Student: The target is a bacterial rhodanese-like domain-containing protein, possibly just one domain of it: MIFSLENEVKINIKEIDKIIDLRPKEEFERDVPFYKSLGIETINIDFFVAPKEVENFDKEKSYLVVCYTGMLSSIIVEVMESKGFKKVQSVEGGIGNLKKAIN

The starting binder is a nanobody: QVQLVESGGGSVQAGGSLRLSCVASGDTFSIRYMGWFRQAPGKEREGVAALYIGVDSTYYADSVKGRFTVSLDNAKNTVYLQMNSLKPEDTALYYCAALLPPRSGSRPGGDNFYWGQGTQVTVSA

In silico complex, binder last:
């Protein structure tokens, strides 16, 4: 299923293997039911340690990186791409835009 | 709050070098990320190099790997970008950015992300 976002970013949720949420733990925990409704494995990684935490991730898998506005997630996408990740995307407009696209 | 001031930009011929400086002032003890971004005319802003303070990690865009080096002088609250073997493609406005951990109730990338005004780098063929 392909979702259209307000900023014309198209994301095919069924092709995403993992979601990486960069927000504080309490914000991530509030949205666990939302992520479960998508059926995609989600993990919460602090932005400041994310470059090290992702070093051992499977670089052939597909990742969606999410934050509040898309700014921090776009930084992490660039870092992951430089480390050899093949399919990494961020959500322009962050978690709010992702929720609008689903609901 | 944090203020960032870039300097060291200028004009140089291809193959030359420049060193950019970014001086941070204000609440600098809380800074956990300092990075360099650039924007060429008609292009989107892109990340160039960064330091993730506390985890001893650095990042370089593939286009600058091996040519640019980011470093930090804690005593002067200054991050540097040493740019060697410059190419015309490196011509851009270069920005320094800093990010602090969010305060309780605030959101990353909002109130805690700070930009300088930029310093111009021009590389002629």
């Amino acid at each position: 299923m392909i979702f259209s976002l307000e900023n014309e970013v198209k994301i095919n949720i069924k092709e995403i293997d993992k979601i990486i949420d960069l927000r504080p733990k309490e914000e991530f925990e509030r949205d666990v039911p939302f992520y479960k409704s998508l059926g995609i494995e989600t993990i919460n990684i602090d932005f400041f340690v994310a470059p090290k935490e992702v070093e051992n991730f499977d670089k052939e898998k597909s990742y969606l990186v999410v934050c509040y506005t898309g700014m921090l997630s776009s930084i992490i996408v660039e870092v992951m791409e430089s480390k050899g990740f093949k399919k990494v995307q961020s959500v322009e407009g962050g978690i709010g835009n992702l929720k609008k696209a689903i609901n | 709050q944090v203020q960032l001031v870039e300097s060291g930009g200028g004009s140089v011929q291809a193959g030359g070098s420049l060193r950019l400086s970014c001086v941070a002032s204000g609440d600098t003890f809380s800074i956990r990320y300092m990075g360099w971004f650039r924007q060429a005319p008609g292009k989107e802003r892109e990340g160039v190099a960064a330091l993730y303070i506390g985890v001893d990690s650095t990042y370089y865009a593939d286009s600058v790997k091996g040519r640019f080096t980011v470093s930090l002088d804690n005593a002067k609250n200054t991050v540097y970008l040493q740019m060697n073997s410059l190419k015309p493609e490196d011509t851009a406005l270069y920005y320094c950015a800093a990010l602090l951990p969010p305060r309780s109730g605030s959101r990353p990338g909002g109130d805690n992300f700070y930009w300088g005004q930029g310093t111009q780098v021009t590389v002629s063929a």

What is the site like?

Tutor: Much of it is nonpolar. Target loops supply F47, F48, V49, Y68 and T69, while helices supply P51, M71, L72, I75, I76 and V79, along with the polar K52, E78, S82 and K83. Numbering runs sequentially along each chain, with no antibody scheme. All structures and outcomes here are computed predictions, untested by experiment.

Student: What does Y33R+Y59V do, replacing binder tyrosines in CDR1 and CDR2?

Tutor: Neither tyrosine has assignable contacts, since the starting nanobody cannot be placed reliably on the target. The design ranks worse, and the start remains the parent sequence. Its placement is also uncertain, so contacts cannot explain the loss.

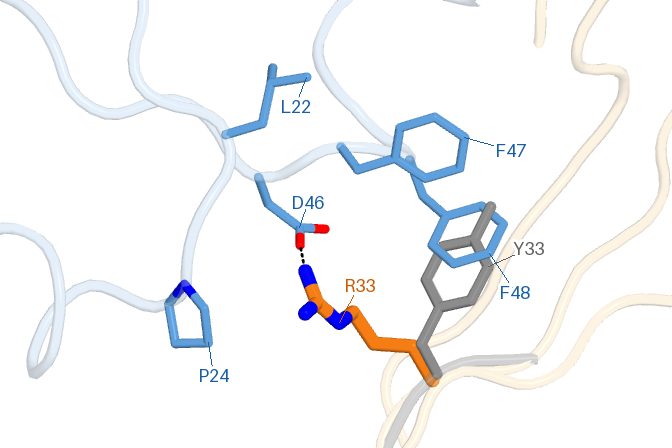
Y33R near target D46, F47 and F48, with the old binder overlaid on the new pose, the old side chain gray, the new one orange and target residues blue. Throughout, dashed lines are the polar contacts of just the one model drawn; some don't hold up in repeat predictions, and the text doesn't count them.

Student: And G109E+G110P, in CDR3?

Tutor: The glycines likewise have no defined partners. This design ranks better and becomes the parent sequence. It adopts a credible pose, with E109 grazing target Y68 and T69, and P110 grazing T69. Such light contact suggests that replacing flexible glycines helps by shaping the loop, though neither substitution can be credited separately.

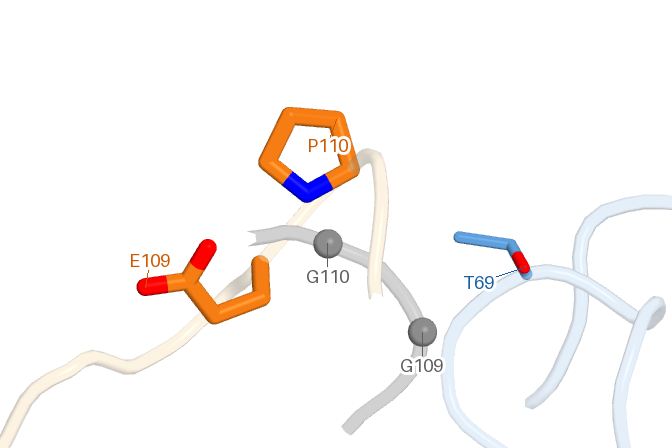
G109E+G110P beside target T69, with the old binder overlaid on the new pose.

Student: How about Y59I+F113M?

Tutor: Binder Y59 rests against target E78 and V79, and F113 in CDR3 against target M71, L72 and I75. The result is a large predicted loss, with no reliable pose. Both replacements are hydrophobic, so the shape of one or both rings may matter beyond greasiness.

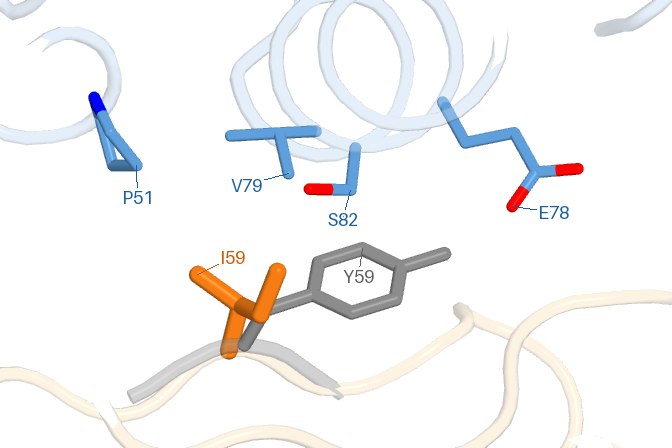
Y59I overlaid on the earlier pose, near target E78, V79 and S82.

Student: What about F113N alone?

Tutor: That takes the same ring away from target M71, L72 and I75. The design scores far below the parent sequence and has no dependable placement. In this background, a small polar amide probably cannot replace the ring's hydrophobic packing.

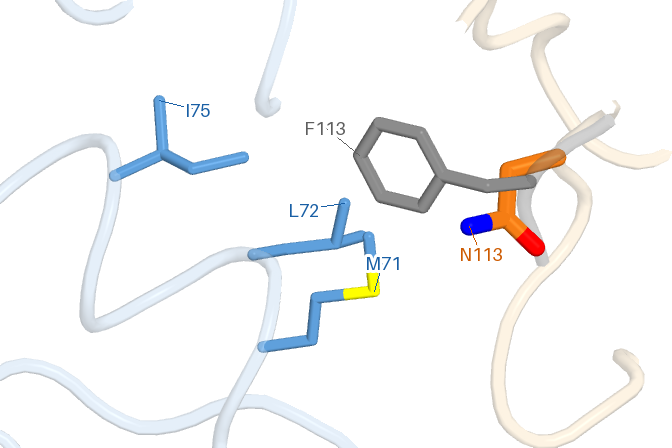
F113N with target M71, L72 and I75.

Student: What happens with V55T+Y59Q, both in CDR2?

Tutor: V55 touches target V49, while Y59 covers target E78 and V79. The pair comes out far behind in the prediction, and the pose becomes uncertain. Each substitution trades nonpolar surface for a polar group, and either could be responsible.

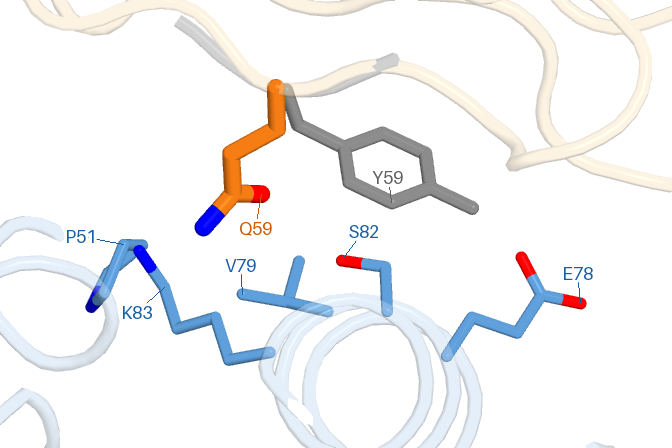
Y59Q superimposed on the earlier pose, beside target E78, V79 and S82.

Student: And Y52M+F113T?

Tutor: Y52, in CDR2, nestles among target F47, F48, P51 and I76, and F113 meets target M71, L72 and I75. This ranks far worse, leaving no trustworthy pose. Removing both rings plausibly weakens the grip on both hydrophobic patches.

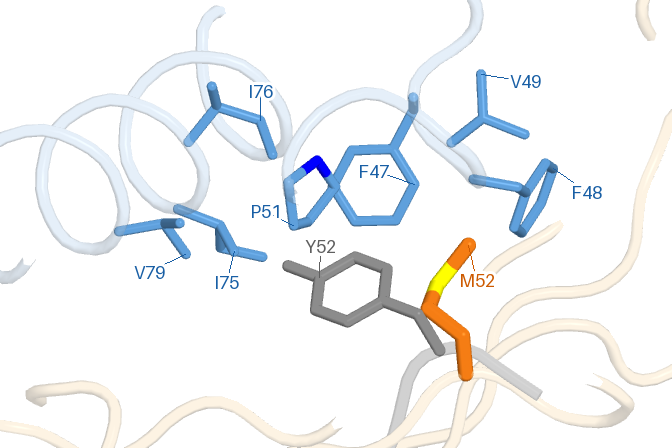
Y52M laid onto the earlier pose, among target F47, F48, P51 and I76.

Student: How does P101F+N112A fare in CDR3?

Tutor: P101 lies against target F48, whereas N112 has no consistent partner on the target. The predicted loss is large, and the binder's position is unresolved. Proline may hold the loop in a useful shape, but N112 could also matter within the binder.

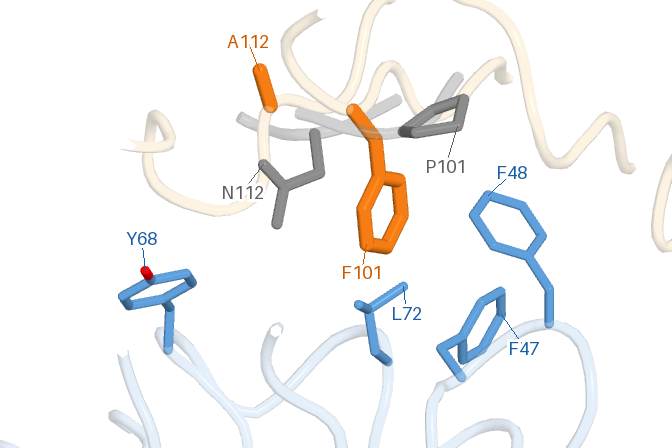
P101F+N112A with target F47, F48, Y68 and L72.

Student: What of P101Y+R107K, in the same loop?

Tutor: P101 contacts target F48, and binder R107 sits near a like charge, target R30. The design scores far below the parent sequence, without a convincing pose. Lysine keeps the positive charge, so any repulsion probably persists. Losing proline is again a suspect, though not an isolated one.

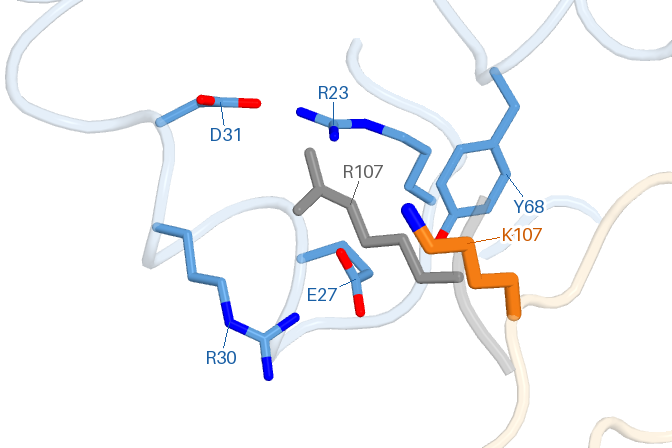
R107K overlaid on the earlier pose, near target E27, R30 and D31.

Student: What does Y52W+F113N give?

Tutor: Y52 contacts target F47, F48, P51 and I76, and F113 contacts target M71, L72 and I75. Here there is a large predicted gain, and both substitutions enter the parent sequence. W52 hydrogen-bonds to the backbone of target F47 and presses against F47, F48, P51, I75 and V79. N113 retains only target M71. Elsewhere, binder Y33 picks up target I75, and binder L99 loses target L72.

Since F113N alone ranks far worse, tryptophan makes the difference. Its broad ring probably bridges the target's loop and helix well enough to make F113 dispensable. That does not show that asparagine itself helps.

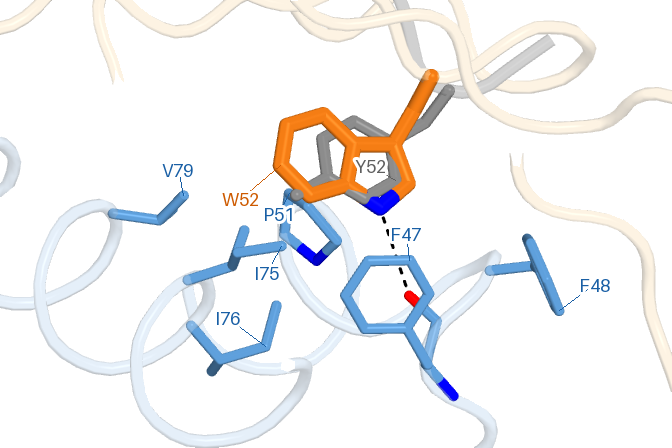
Y52W among target F47, F48, P51, I75 and V79.

Student: And Y59N+P101T?

Tutor: Y59 now spans target E78, V79 and S82, and P101 still meets target F48. The design ranks far worse and cannot be placed with confidence. Even with W52, the binder apparently depends on at least one of the replaced residues.

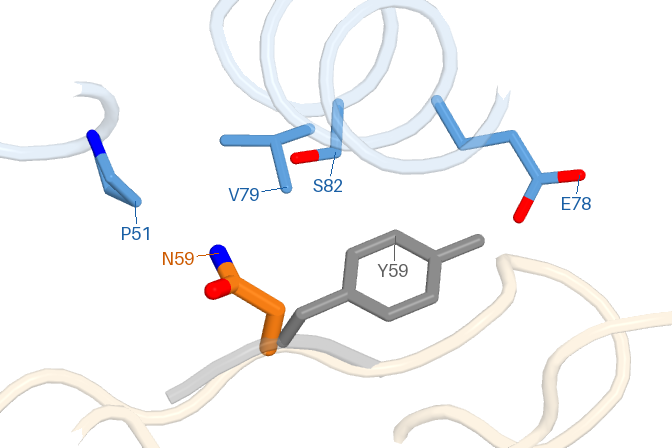
Y59N superimposed on the earlier pose, by target E78, V79 and S82.

Student: How about S57Y, in CDR2?

Tutor: The serine touches only target P51. Tyrosine comes out ahead in the prediction and joins the parent sequence. It keeps P51 and reaches target K52, V79 and K83, probably covering nonpolar surface, including the lysines' carbon chains, that serine is too short to reach.

Other contacts appear too: the backbone of binder framework residue G47 hydrogen-bonds to target E78, binder V55 meets target K52, and binder L99 regains target L72.

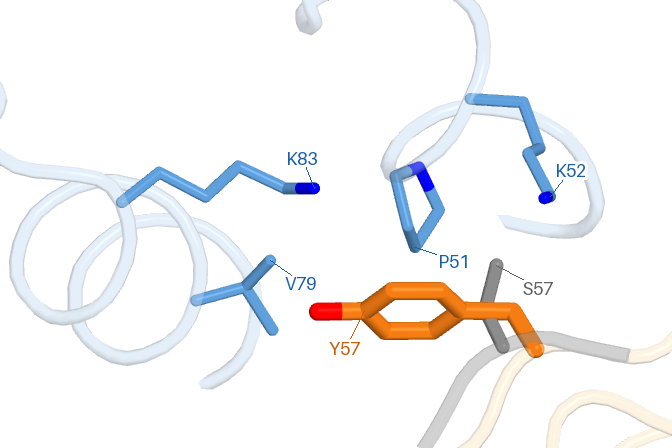
S57Y with target P51, K52, V79 and K83.

Student: What happens with L99V+L100I, in CDR3?

Tutor: L99 sits among target F47, F48, M71 and L72, while L100 just brushes F48. The design ranks about level, so the parent sequence stays. V99 keeps all those partners except M71, and I100 still brushes F48. Binder Y33, V55 and P110 lose target F48, K52 and T69, respectively. The remaining hydrophobic packing seems sufficient.

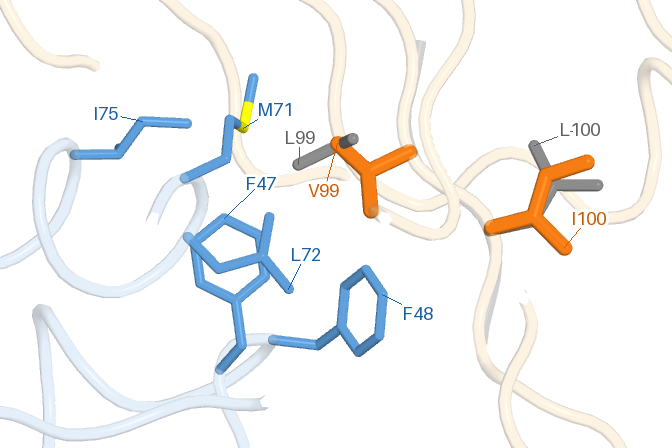
L99V+L100I beside target F47, F48, M71 and L72.

Student: And Y57H?

Tutor: The tyrosine lies across target P51, K52, V79 and K83. Histidine scores below it. Only the P51 contact survives, and binder P110 also loses target T69. Like serine, the smaller, more polar ring appears unable to cover this patch.

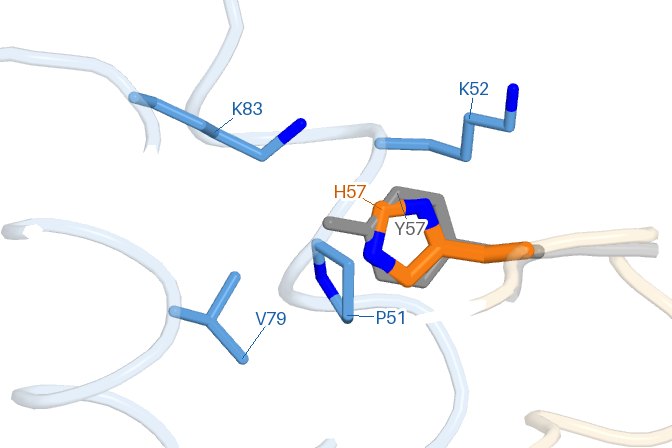
Y57H near target P51, K52, V79 and K83.

Student: What does Y59I+P110Y do?

Tutor: Y59 contacts target E78, V79 and S82, and P110 contacts target Y68 and T69. This is a large predicted loss. I59 holds only V79, Y110 holds only T69, and the hydrogen bond from binder G47 to target E78 disappears. Thinner packing at either position could explain it.

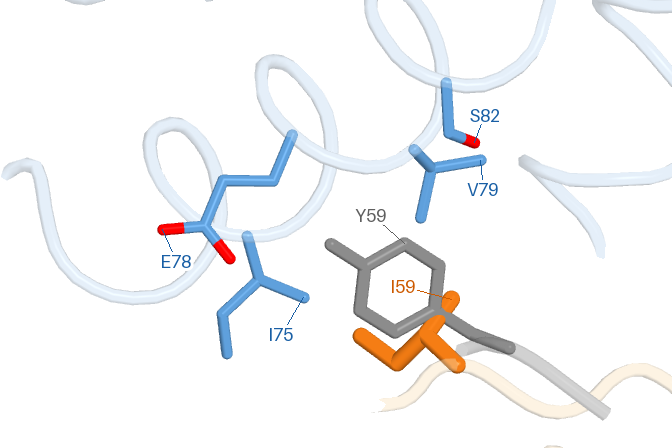
Y59I with target I75, E78, V79 and S82.

Student: How does D56L fare, in CDR2?

Tutor: The aspartate only skims target K52. The ranking is essentially unchanged, and the parent sequence keeps D56. Leucine finds no lasting target contact, suggesting that this side chain contributes little to the interface.

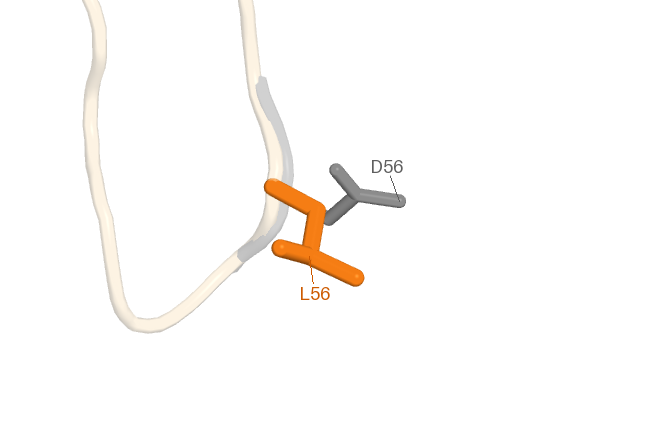
D56L, with no target residue close enough to be drawn.

Student: What about Y57L+P108D?

Tutor: Y57 covers target P51, K52, V79 and K83, and P108 in CDR3 leans on target Y68. The design falls far behind in the prediction, with no settled pose. Leucine may lack tyrosine's reach, while aspartate may loosen the loop or put a charge against a ring. Their effects cannot be separated.

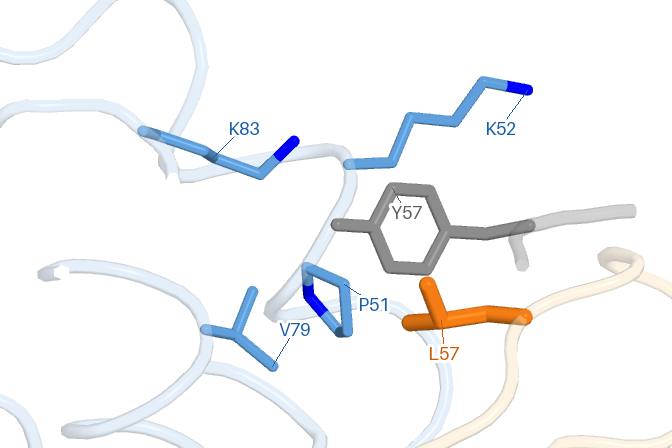
Y57L beside target P51, K52, V79 and K83.

Student: And L100I by itself?

Tutor: L100 has only glancing contact with target F48. The design scores about the same as the parent sequence and is not carried forward. Isoleucine touches F48 just as lightly, which fits a peripheral position that tolerates a conservative swap.

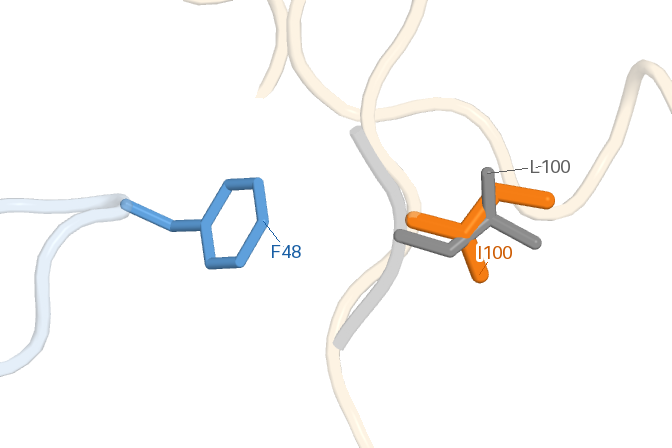
L100I next to target F48.

Student: What comes of Y33I+E109P?

Tutor: Y33 sits against target F47, F48 and I75. E109 lies along target C67, Y68 and L72 and hydrogen-bonds to the Y68 backbone. The pair ranks far worse, and no reliable pose remains. Isoleucine lacks the aromatic face, and proline lacks glutamate's reach and hydrogen-bonding groups, so either could be at fault.

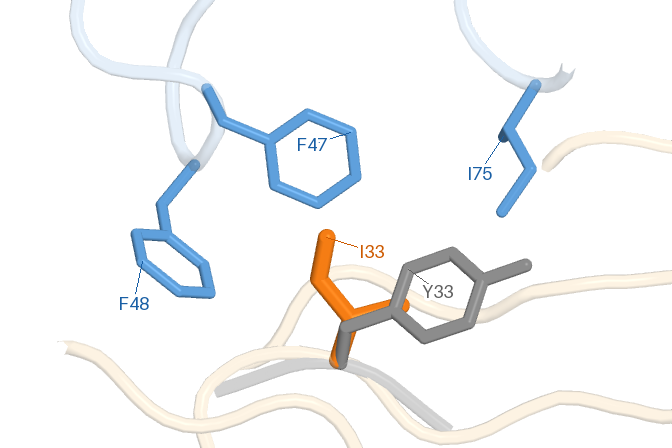
Y33I with target F47, F48 and I75.

Student: Which design is best overall?

Tutor: The one carrying Y52W+S57Y+G109E+G110P+F113N, which ranks far better than the start and has a confidently predicted interface: QVQLVESGGGSVQAGGSLRLSCVASGDTFSIRYMGWFRQAPGKEREGVAALWIGVDYTYYADSVKGRFTVSLDNAKNTVYLQMNSLKPEDTALYYCAALLPPRSGSRPEPDNNYWGQGTQVTVSA

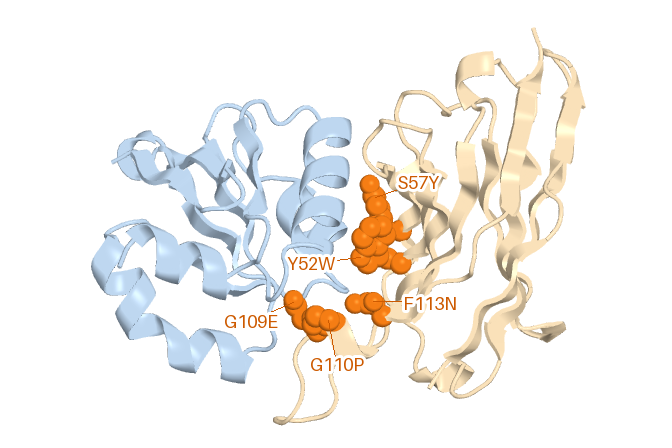
The whole final complex, with the target pale blue, the binder pale orange and side chains that differ from the start as orange spheres.

Student: So what does this target want from a binder?

Tutor: The predictions favor large aromatic side chains in CDR2. The clearest cases are tryptophan at 52, bridging target F47 and F48 to I75 and V79 while hydrogen-bonding to the backbone, and tyrosine at 57, spanning target P51, K52, V79 and K83. Binder Y59, over target E78, V79 and S82, and binder Y33, by the target's paired phenylalanines, also look worth keeping, though they are only ever replaced alongside another residue.

In CDR3, the predictions favor E109 with P110 near target Y68 and T69 and, less certainly, prolines at 101 and 108. Either leucine or valine supplies the hydrophobic packing at 99, and the substitutions at 56 and 100 matter little.

They argue against shrinking the interface tyrosines, replacing those prolines, or making binder position 113 small and polar without W52 in place. A substitution that is costly alone can be tolerated once another part of the interface carries more of the load.